An antibody Fv against an HPr domain

A phenylalanine sits on a helix of our target, an HPr domain-containing protein from Bacillota, and offers its ring to an antibody. A methionine lies one turn away, and polar and charged residues surround the pair.

Here is the target: MKTVQVYLNSIQKVNSFSHELEQFDNDFDLVSGRYIVDAKSVMGIFSLDLNEPTTLNIHATDSEMGPILEAIKPYIVSEDPK

And here is the starting Fv: VH: QVQLQESGPGLVKPSETLSLTCTVSGFSVSTGLLHWVRQAPGKGLEWLGVIDSNGRILYNTPFTSRLTISVDTSKNQFSLKLSSVTAADTAVYYCARLDQIREPHWGQGTLVTVSS VL: EIVLTQSPDFQSVTPKEKVTITCRASQSVRKYLHWYQQKPDQSPKLLIKHASTLESGIPSRFSGSGSGTDFTLTINSLEAEDAATYYCQQDSGSTLTFGQGTKLEIK

HC and LC mark the antibody's heavy and light chains, each numbered sequentially, and residues without either label belong to the target. Every structure and every outcome we discuss comes from computation, with nothing measured.

Our phenylalanine is Phe46, and the methionine is Met43. At the start, HC Leu33 lies against both, CDR-H3 gathers around Ser47, and CDR-L3 runs along Ser41 to Met43. We compare each mutant with the reference, meaning the best design so far.

Mutant 1. With HC Ile101Phe, in CDR-H3, computed binding goes down. The isoleucine rests against Tyr35 and Ser47, and the ring keeps both while also reaching Val37 and Leu48. The added contact brings no benefit, and the contacts alone do not tell us why.

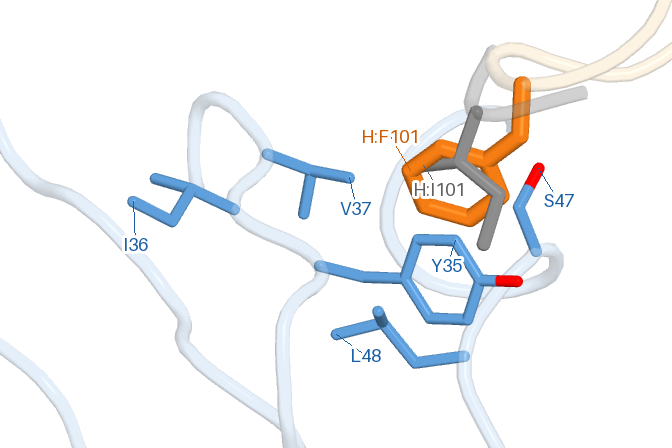
HC Ile101Phe beside Tyr35, Val37, Ser47 and Leu48, with the old side chain gray, the new one orange and the target's residues blue. Dashes in these pictures mark polar contacts in a single prediction; the description keeps to bonds found in a majority of the models.

Mutant 2. HC Asp99Ser, in the same loop, is predicted to bind worse. Aspartate lies against Ser47, which the shorter serine hardly reaches. Elsewhere HC Asp52 meets Phe46 and HC Arg56 meets Ser10, apparently without making up the loss.

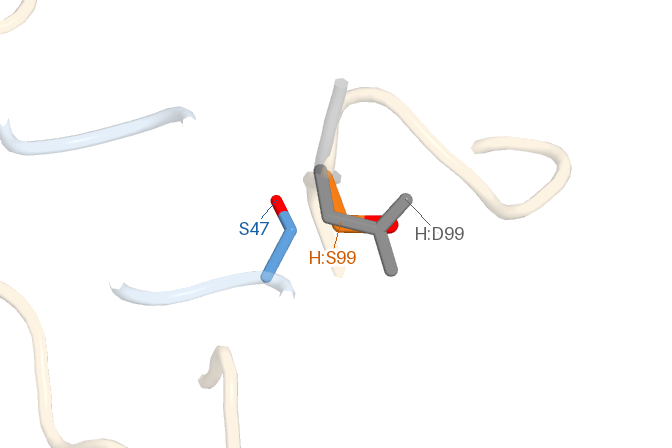
HC Asp99Ser next to target Ser47.

Mutant 3. In CDR-H2 we have HC Asn54Lys, and the modelled interface deteriorates. The asparagine hydrogen-bonds to Asn51, whereas lysine merely leans on it. A short amide probably suits this polar loop better than a long, charged chain.

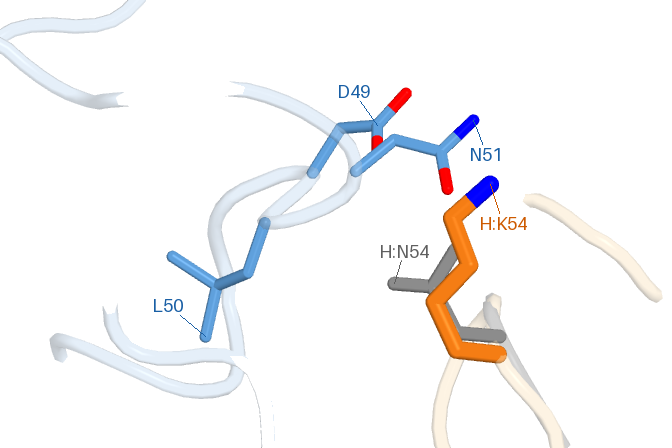
HC Asn54Lys with target Asp49, Leu50 and Asn51.

Mutant 4. Combining HC Ile101Phe, LC Arg30Trp and LC Ser92His is expected to give a weaker binder. The phenylalanine makes the same contacts as before. Tryptophan, in CDR-L1, stays against Lys40 but gives up the arginine's salt bridges to Glu22 and Asp38, while histidine, in CDR-L3, loses a backbone hydrogen bond to Ser41. Any of the three could contribute.

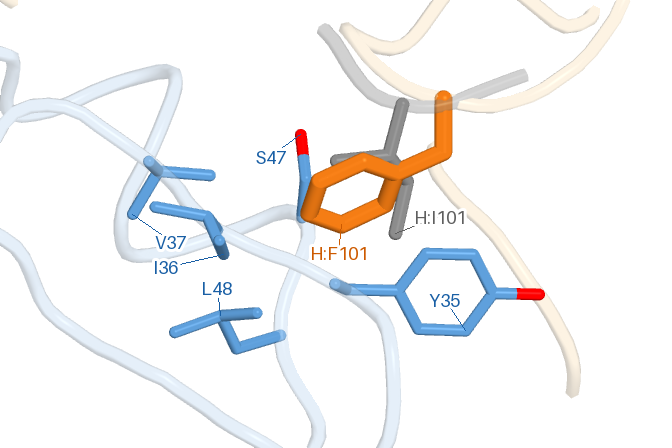
HC Ile101Phe among target Tyr35, Val37, Ser47 and Leu48.

Mutant 5. HC Arg102His comes with LC Ser92Leu, and the modelled interface improves. HC position 102 only grazes the target with either side chain. The leucine keeps the serine's backbone bonds to Ser41 and Val42, settles against Ser41 and adds a backbone bond to Met43, although LC Arg30 loses its bond to the Lys40 backbone. A better seated CDR-L3 is a plausible cause, but neither edit is tested alone. Both enter the reference.

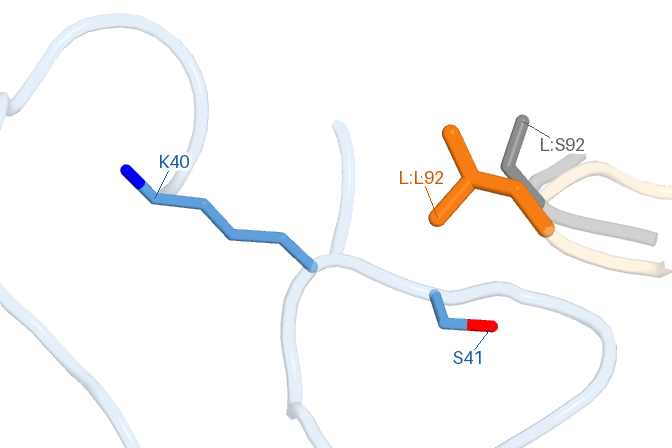
LC Ser92Leu beside target Lys40 and Ser41.

Mutant 6. Computed binding falls with HC Gln100Glu, in CDR-H3. Glutamate keeps the contact with Gly44 and the backbone bond to Ser47, but the hydrogen bond to Ser41 disappears, and LC Leu92 loses its bonds to Ser41 and Met43. The two side chains are nearly the same shape, so the likely trouble is the new charge or the missing amide donor.

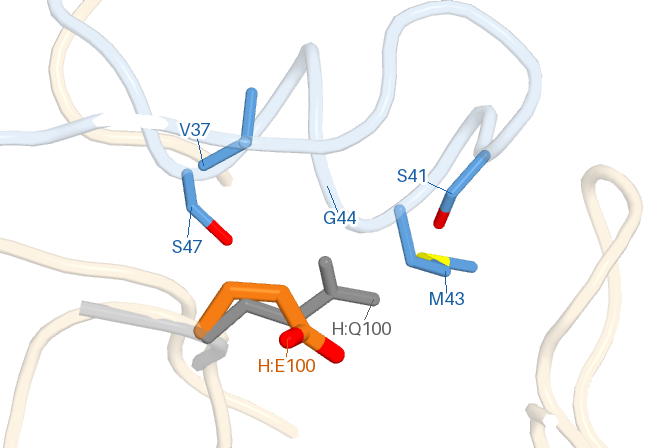
HC Gln100Glu with target Ser41, Gly44 and Ser47.

Mutant 7. The CDR-L3 pair LC Asp91Leu and LC Thr95Met is predicted to bind far worse. Leucine lies against Met43 just as aspartate does, and position 95 remains at the fringe of that residue. Across the interface, HC Leu58 leaves Ile11 and Phe46. The local contacts do little to explain so large a drop.

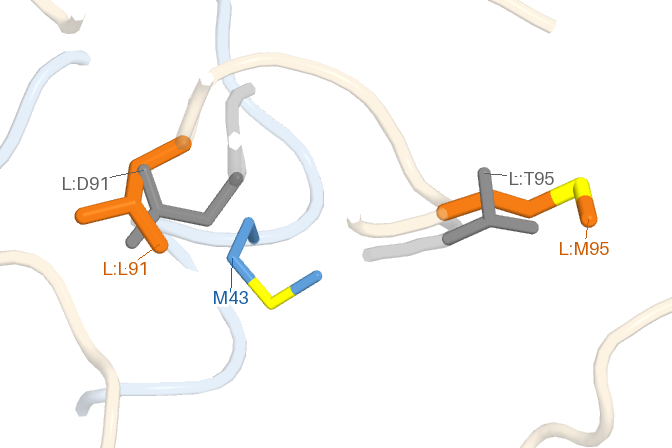
LC Asp91Leu and LC Thr95Met around target Met43.

Mutant 8. When HC Ser53Ile accompanies LC Asp91Leu, the modelled interface deteriorates sharply. The isoleucine, in CDR-H2, rests on Leu48 and Asp49, which serine only brushes, while HC Arg56 lets go of Asn9. The leucine again meets Met43. Sharing that edit with the previous mutant makes it a suspect, though we never see it alone.

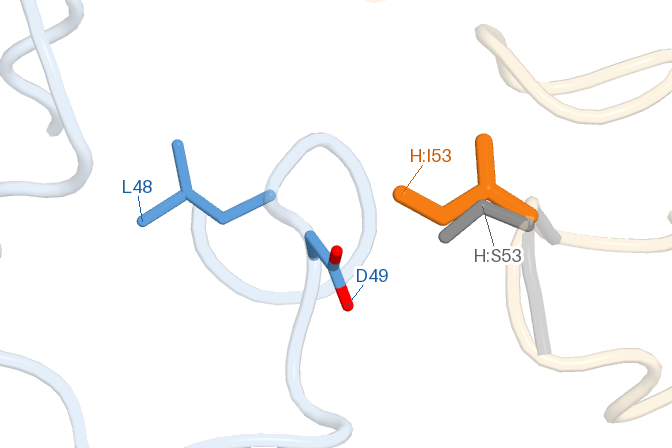
HC Ser53Ile beside target Leu48 and Asp49.

Mutant 9. HC Gln100Asn is expected to be a weaker binder. The amide survives on a chain one carbon shorter, yet the Ser41 bond is lost again, along with the LC Leu92 bonds to Ser41 and Met43. Taken with the glutamate, this suggests that the position needs both glutamine's reach and its amide.

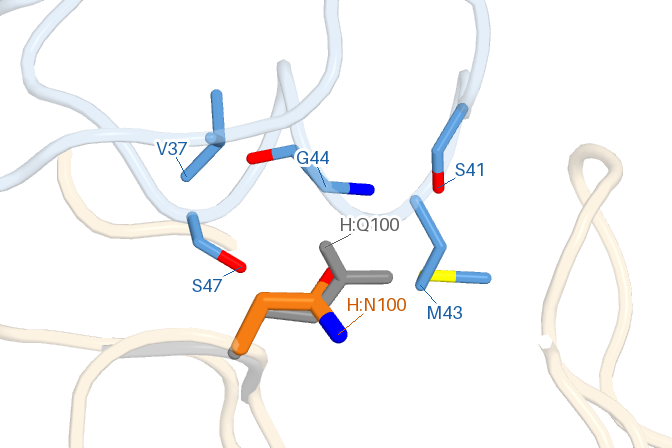
HC Gln100Asn with target Ser41, Gly44 and Ser47.

Mutant 10. With HC Ile101Thr, LC Arg30Gln and LC Thr95Tyr, computed binding goes down steeply. The smaller threonine keeps Tyr35 but loses Ser47. Glutamine exchanges the Asp38 salt bridge for hydrogen bonds to Lys40 and the Glu22 backbone, and tyrosine finds no lasting partner. LC Leu92 also loses backbone bonds to Ser41 and Val42, so the damage may be spread over several loops.

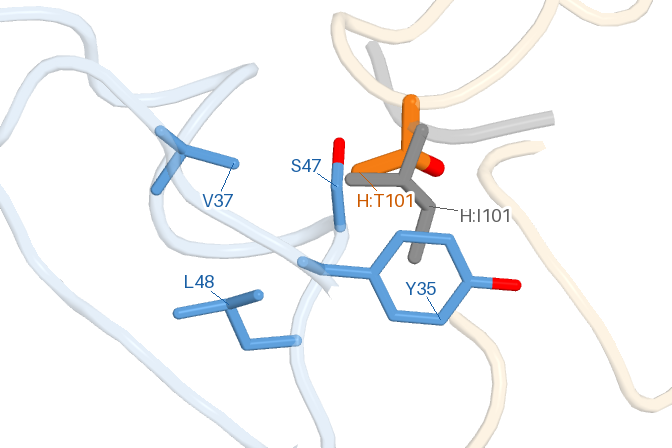
HC Ile101Thr near target Tyr35, Val37, Ser47 and Leu48.

Mutant 11. HC Asp99Thr, LC Tyr32Arg and LC Gly93Val together are predicted to bind much worse. In the reference these positions meet Ser47, Asp38 and the Met43 backbone, respectively. The mutant cannot be placed reliably on the target, so we have no new contacts to interpret.

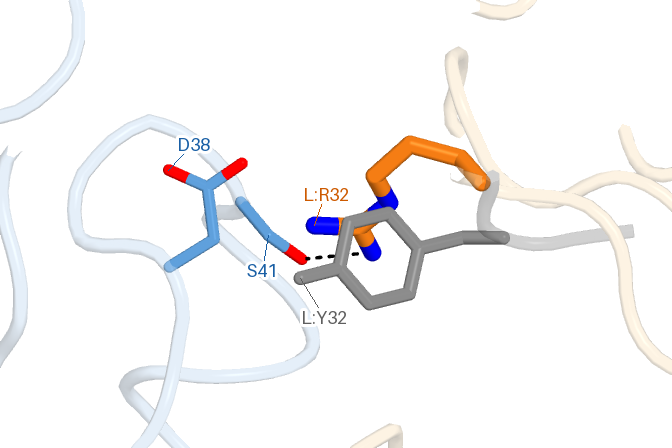
LC Tyr32Arg with target Asp38 and Ser41.

Mutant 12. LC Ser94Leu, in CDR-L3, is expected to be a stronger binder. Serine touches Val42, and leucine spans from there to Asn15 on a neighbouring helix. Covering more of that surface seems to outweigh the loss of contact between HC Leu58 and Phe46. Here a single edit earns the credit, and it joins the reference.

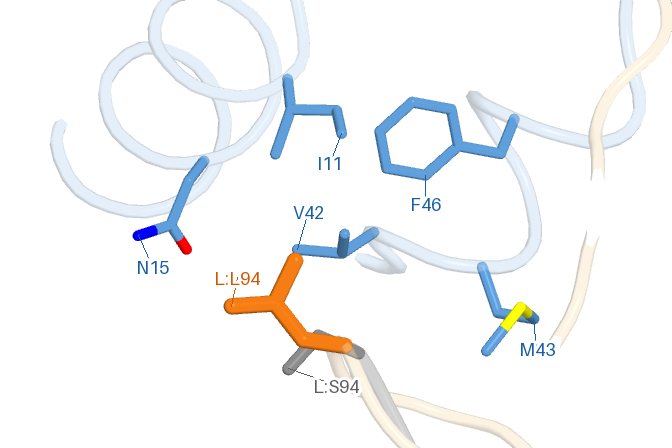
LC Ser94Leu among target Ile11, Asn15, Val42 and Phe46.

Mutant 13. Computed binding goes up with HC Leu33Ala, HC Arg56Ile and LC Leu92Lys. Alanine, in CDR-H1, keeps Phe46 but releases Met43 and Ser47. Isoleucine, in CDR-H2, gives up a hydrogen bond to the Asn9 backbone and extends its packing to Ser10, Phe46 and Leu50. Lysine trades the leucine's backbone bonds for a salt bridge to Glu22. The antibody shifts, bringing HC Val50 and HC Leu58 onto Phe46. A more hydrophobic enclosure for the ring and the new charge pair may both help, and all three edits pass into the reference together.

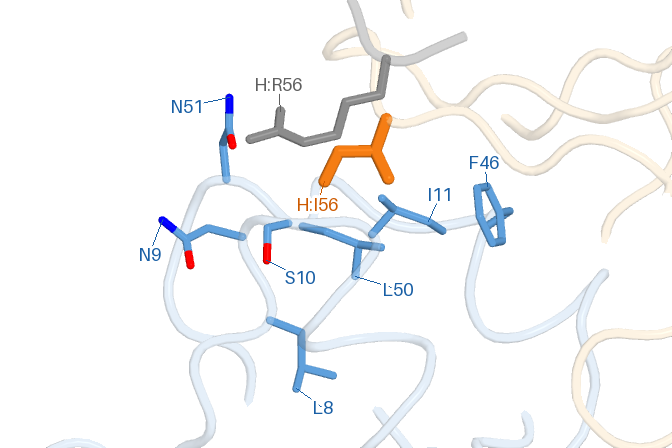
HC Arg56Ile with target Asn9, Ser10, Ile11, Phe46 and Leu50.

Mutant 14. We add HC Ile57Val, LC Tyr32Asp and LC Asp91Thr, and the modelled interface deteriorates badly. HC position 57 stays marginal beside Ile11. The tyrosine hydrogen-bonds to Asp38 and covers Lys40 and Ser41, whereas its replacement puts a negative charge next to Asp38. Threonine retains backbone bonds but lacks the aspartate's side-chain bonds to Ser41 and the Met43 backbone. Repulsion and lost hydrogen bonds are both reasonable explanations.

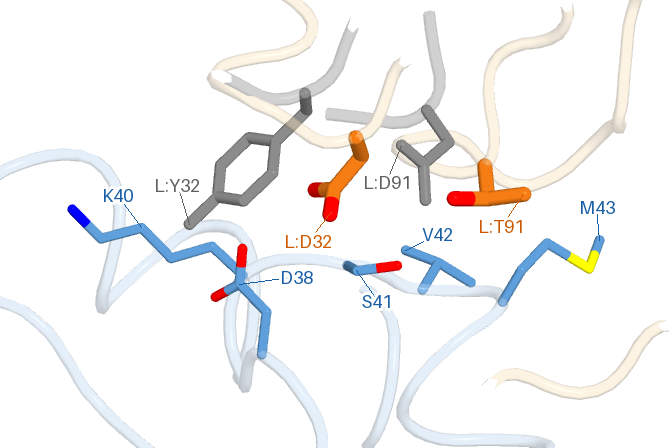
LC Asp91Thr and LC Tyr32Asp beside target Asp38 and Lys40 to Met43.

Mutant 15. LC Gly93Ser is predicted to bind far worse. The glycine's backbone bonds to those of Lys40 and Val42, while serine only skims Val42 and Met43. The antibody moves, and HC Ala33 comes off Phe46. Having no side chain probably allows a close approach or a loop shape that serine cannot match.

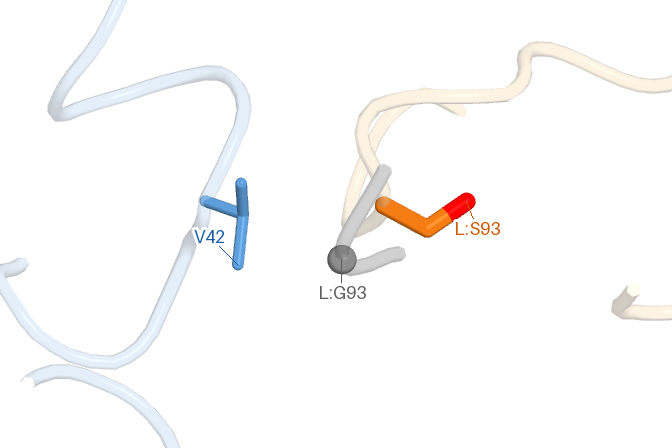
LC Gly93Ser near target Val42, with the old binder laid onto the new pose.

Mutant 16. From HC Asp99Glu with LC Leu94His we expect a much weaker binder. The aspartate rests on Ser47, and the leucine now fits among Val14, Asn15, Ser18 and Val42. No trustworthy arrangement emerges for the mutant, so a poor fit for the polar histidine ring remains a guess.

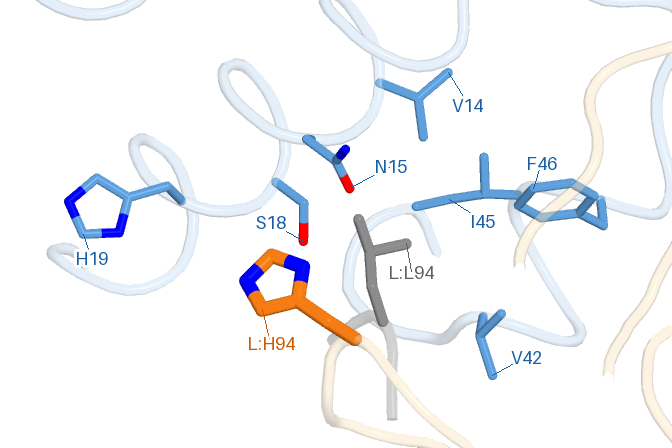
LC Leu94His among target Val14, Asn15, Ser18 and Val42, with the mutant laid onto the earlier design's pose.

Mutant 17. With HC Ile51Val, HC Asp52Leu and LC Lys92Asp, computed binding drops a long way. HC position 51 loses a faint touch on Phe46, and leucine meets the ring as aspartate does. The LC charge reversal removes the Glu22 salt bridge. The antibody also shifts, taking HC Ala33 and HC Val50 off Phe46, so both ends of the site may suffer.

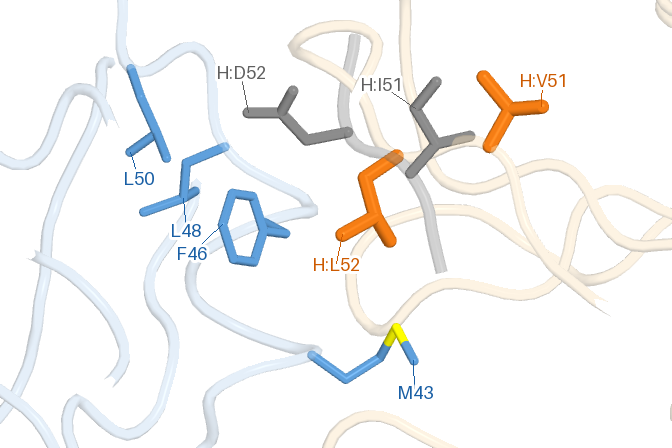
HC Asp52Leu and HC Ile51Val near target Met43, Phe46, Leu48 and Leu50.

Mutant 18. HC Ile56Arg, HC Leu58Ile and LC Leu94Ser are predicted to bind much worse as a set. The restored arginine keeps only Ile11, and isoleucine at HC position 58 loses Phe46 and scarcely reaches Ile11. The restored serine leaves the leucine's helical patch largely uncovered. This fits a need for hydrophobic packing in both places, without telling us each edit's share.

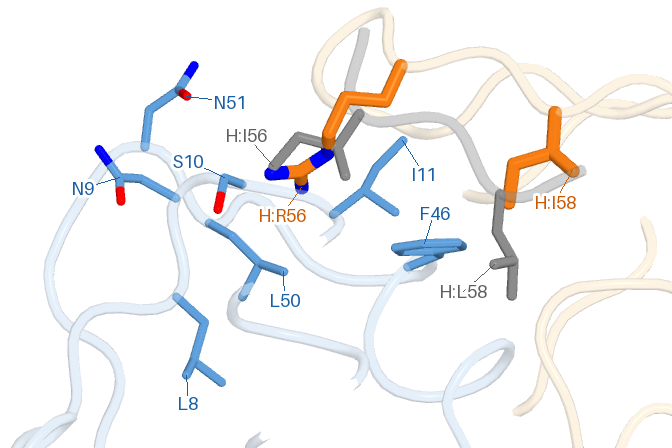
HC Ile56Arg and HC Leu58Ile with target Asn9, Ile11, Phe46 and Leu50.

The best design overall is therefore mutant 13, which has a confidently modelled interface and is predicted to bind far better than the start. It carries HC Leu33Ala, HC Arg56Ile, HC Arg102His, LC Ser92Lys and LC Ser94Leu.

Here is its sequence: VH: QVQLQESGPGLVKPSETLSLTCTVSGFSVSTGALHWVRQAPGKGLEWLGVIDSNGIILYNTPFTSRLTISVDTSKNQFSLKLSSVTAADTAVYYCARLDQIHEPHWGQGTLVTVSS VL: EIVLTQSPDFQSVTPKEKVTITCRASQSVRKYLHWYQQKPDQSPKLLIKHASTLESGIPSRFSGSGSGTDFTLTINSLEAEDAATYYCQQDKGLTLTFGQGTKLEIK

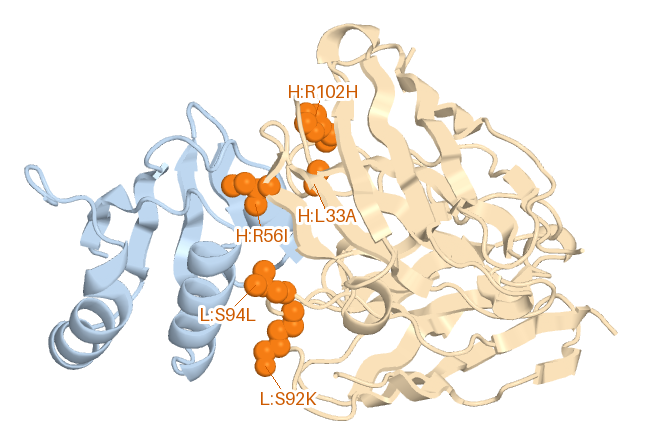
The whole final complex, with the target pale blue, the binder pale orange and the side chains that differ from the start as orange spheres.

So what does this target want? Around Phe46, the predictions favor a mostly aliphatic enclosure, formed here by HC Ala33, HC Val50, HC Ile56 and HC Leu58. They favor leucine at LC position 94, between Val42 and the helix bearing Asn15, and this is the one gain we can assign to a single edit.

Along Lys40 to Met43, they favor close hydrogen bonding, with glycine at LC position 93 and a full-length glutamine at HC position 100. Nearby, HC Asn54, HC Asp99 and HC Ile101 each do better than the replacement tried alone. Combined edits give less direct support for LC Asp91 at Ser41, LC Tyr32 at Asp38 and a positive LC Lys92 facing Glu22.

The predictions argue against acidic side chains facing Asp38 or Glu22, against a side chain on that glycine, and against giving up a well-placed hydrogen bond for bulk alone. As the ring at HC position 101 shows, touching more of the target does not by itself improve computed binding.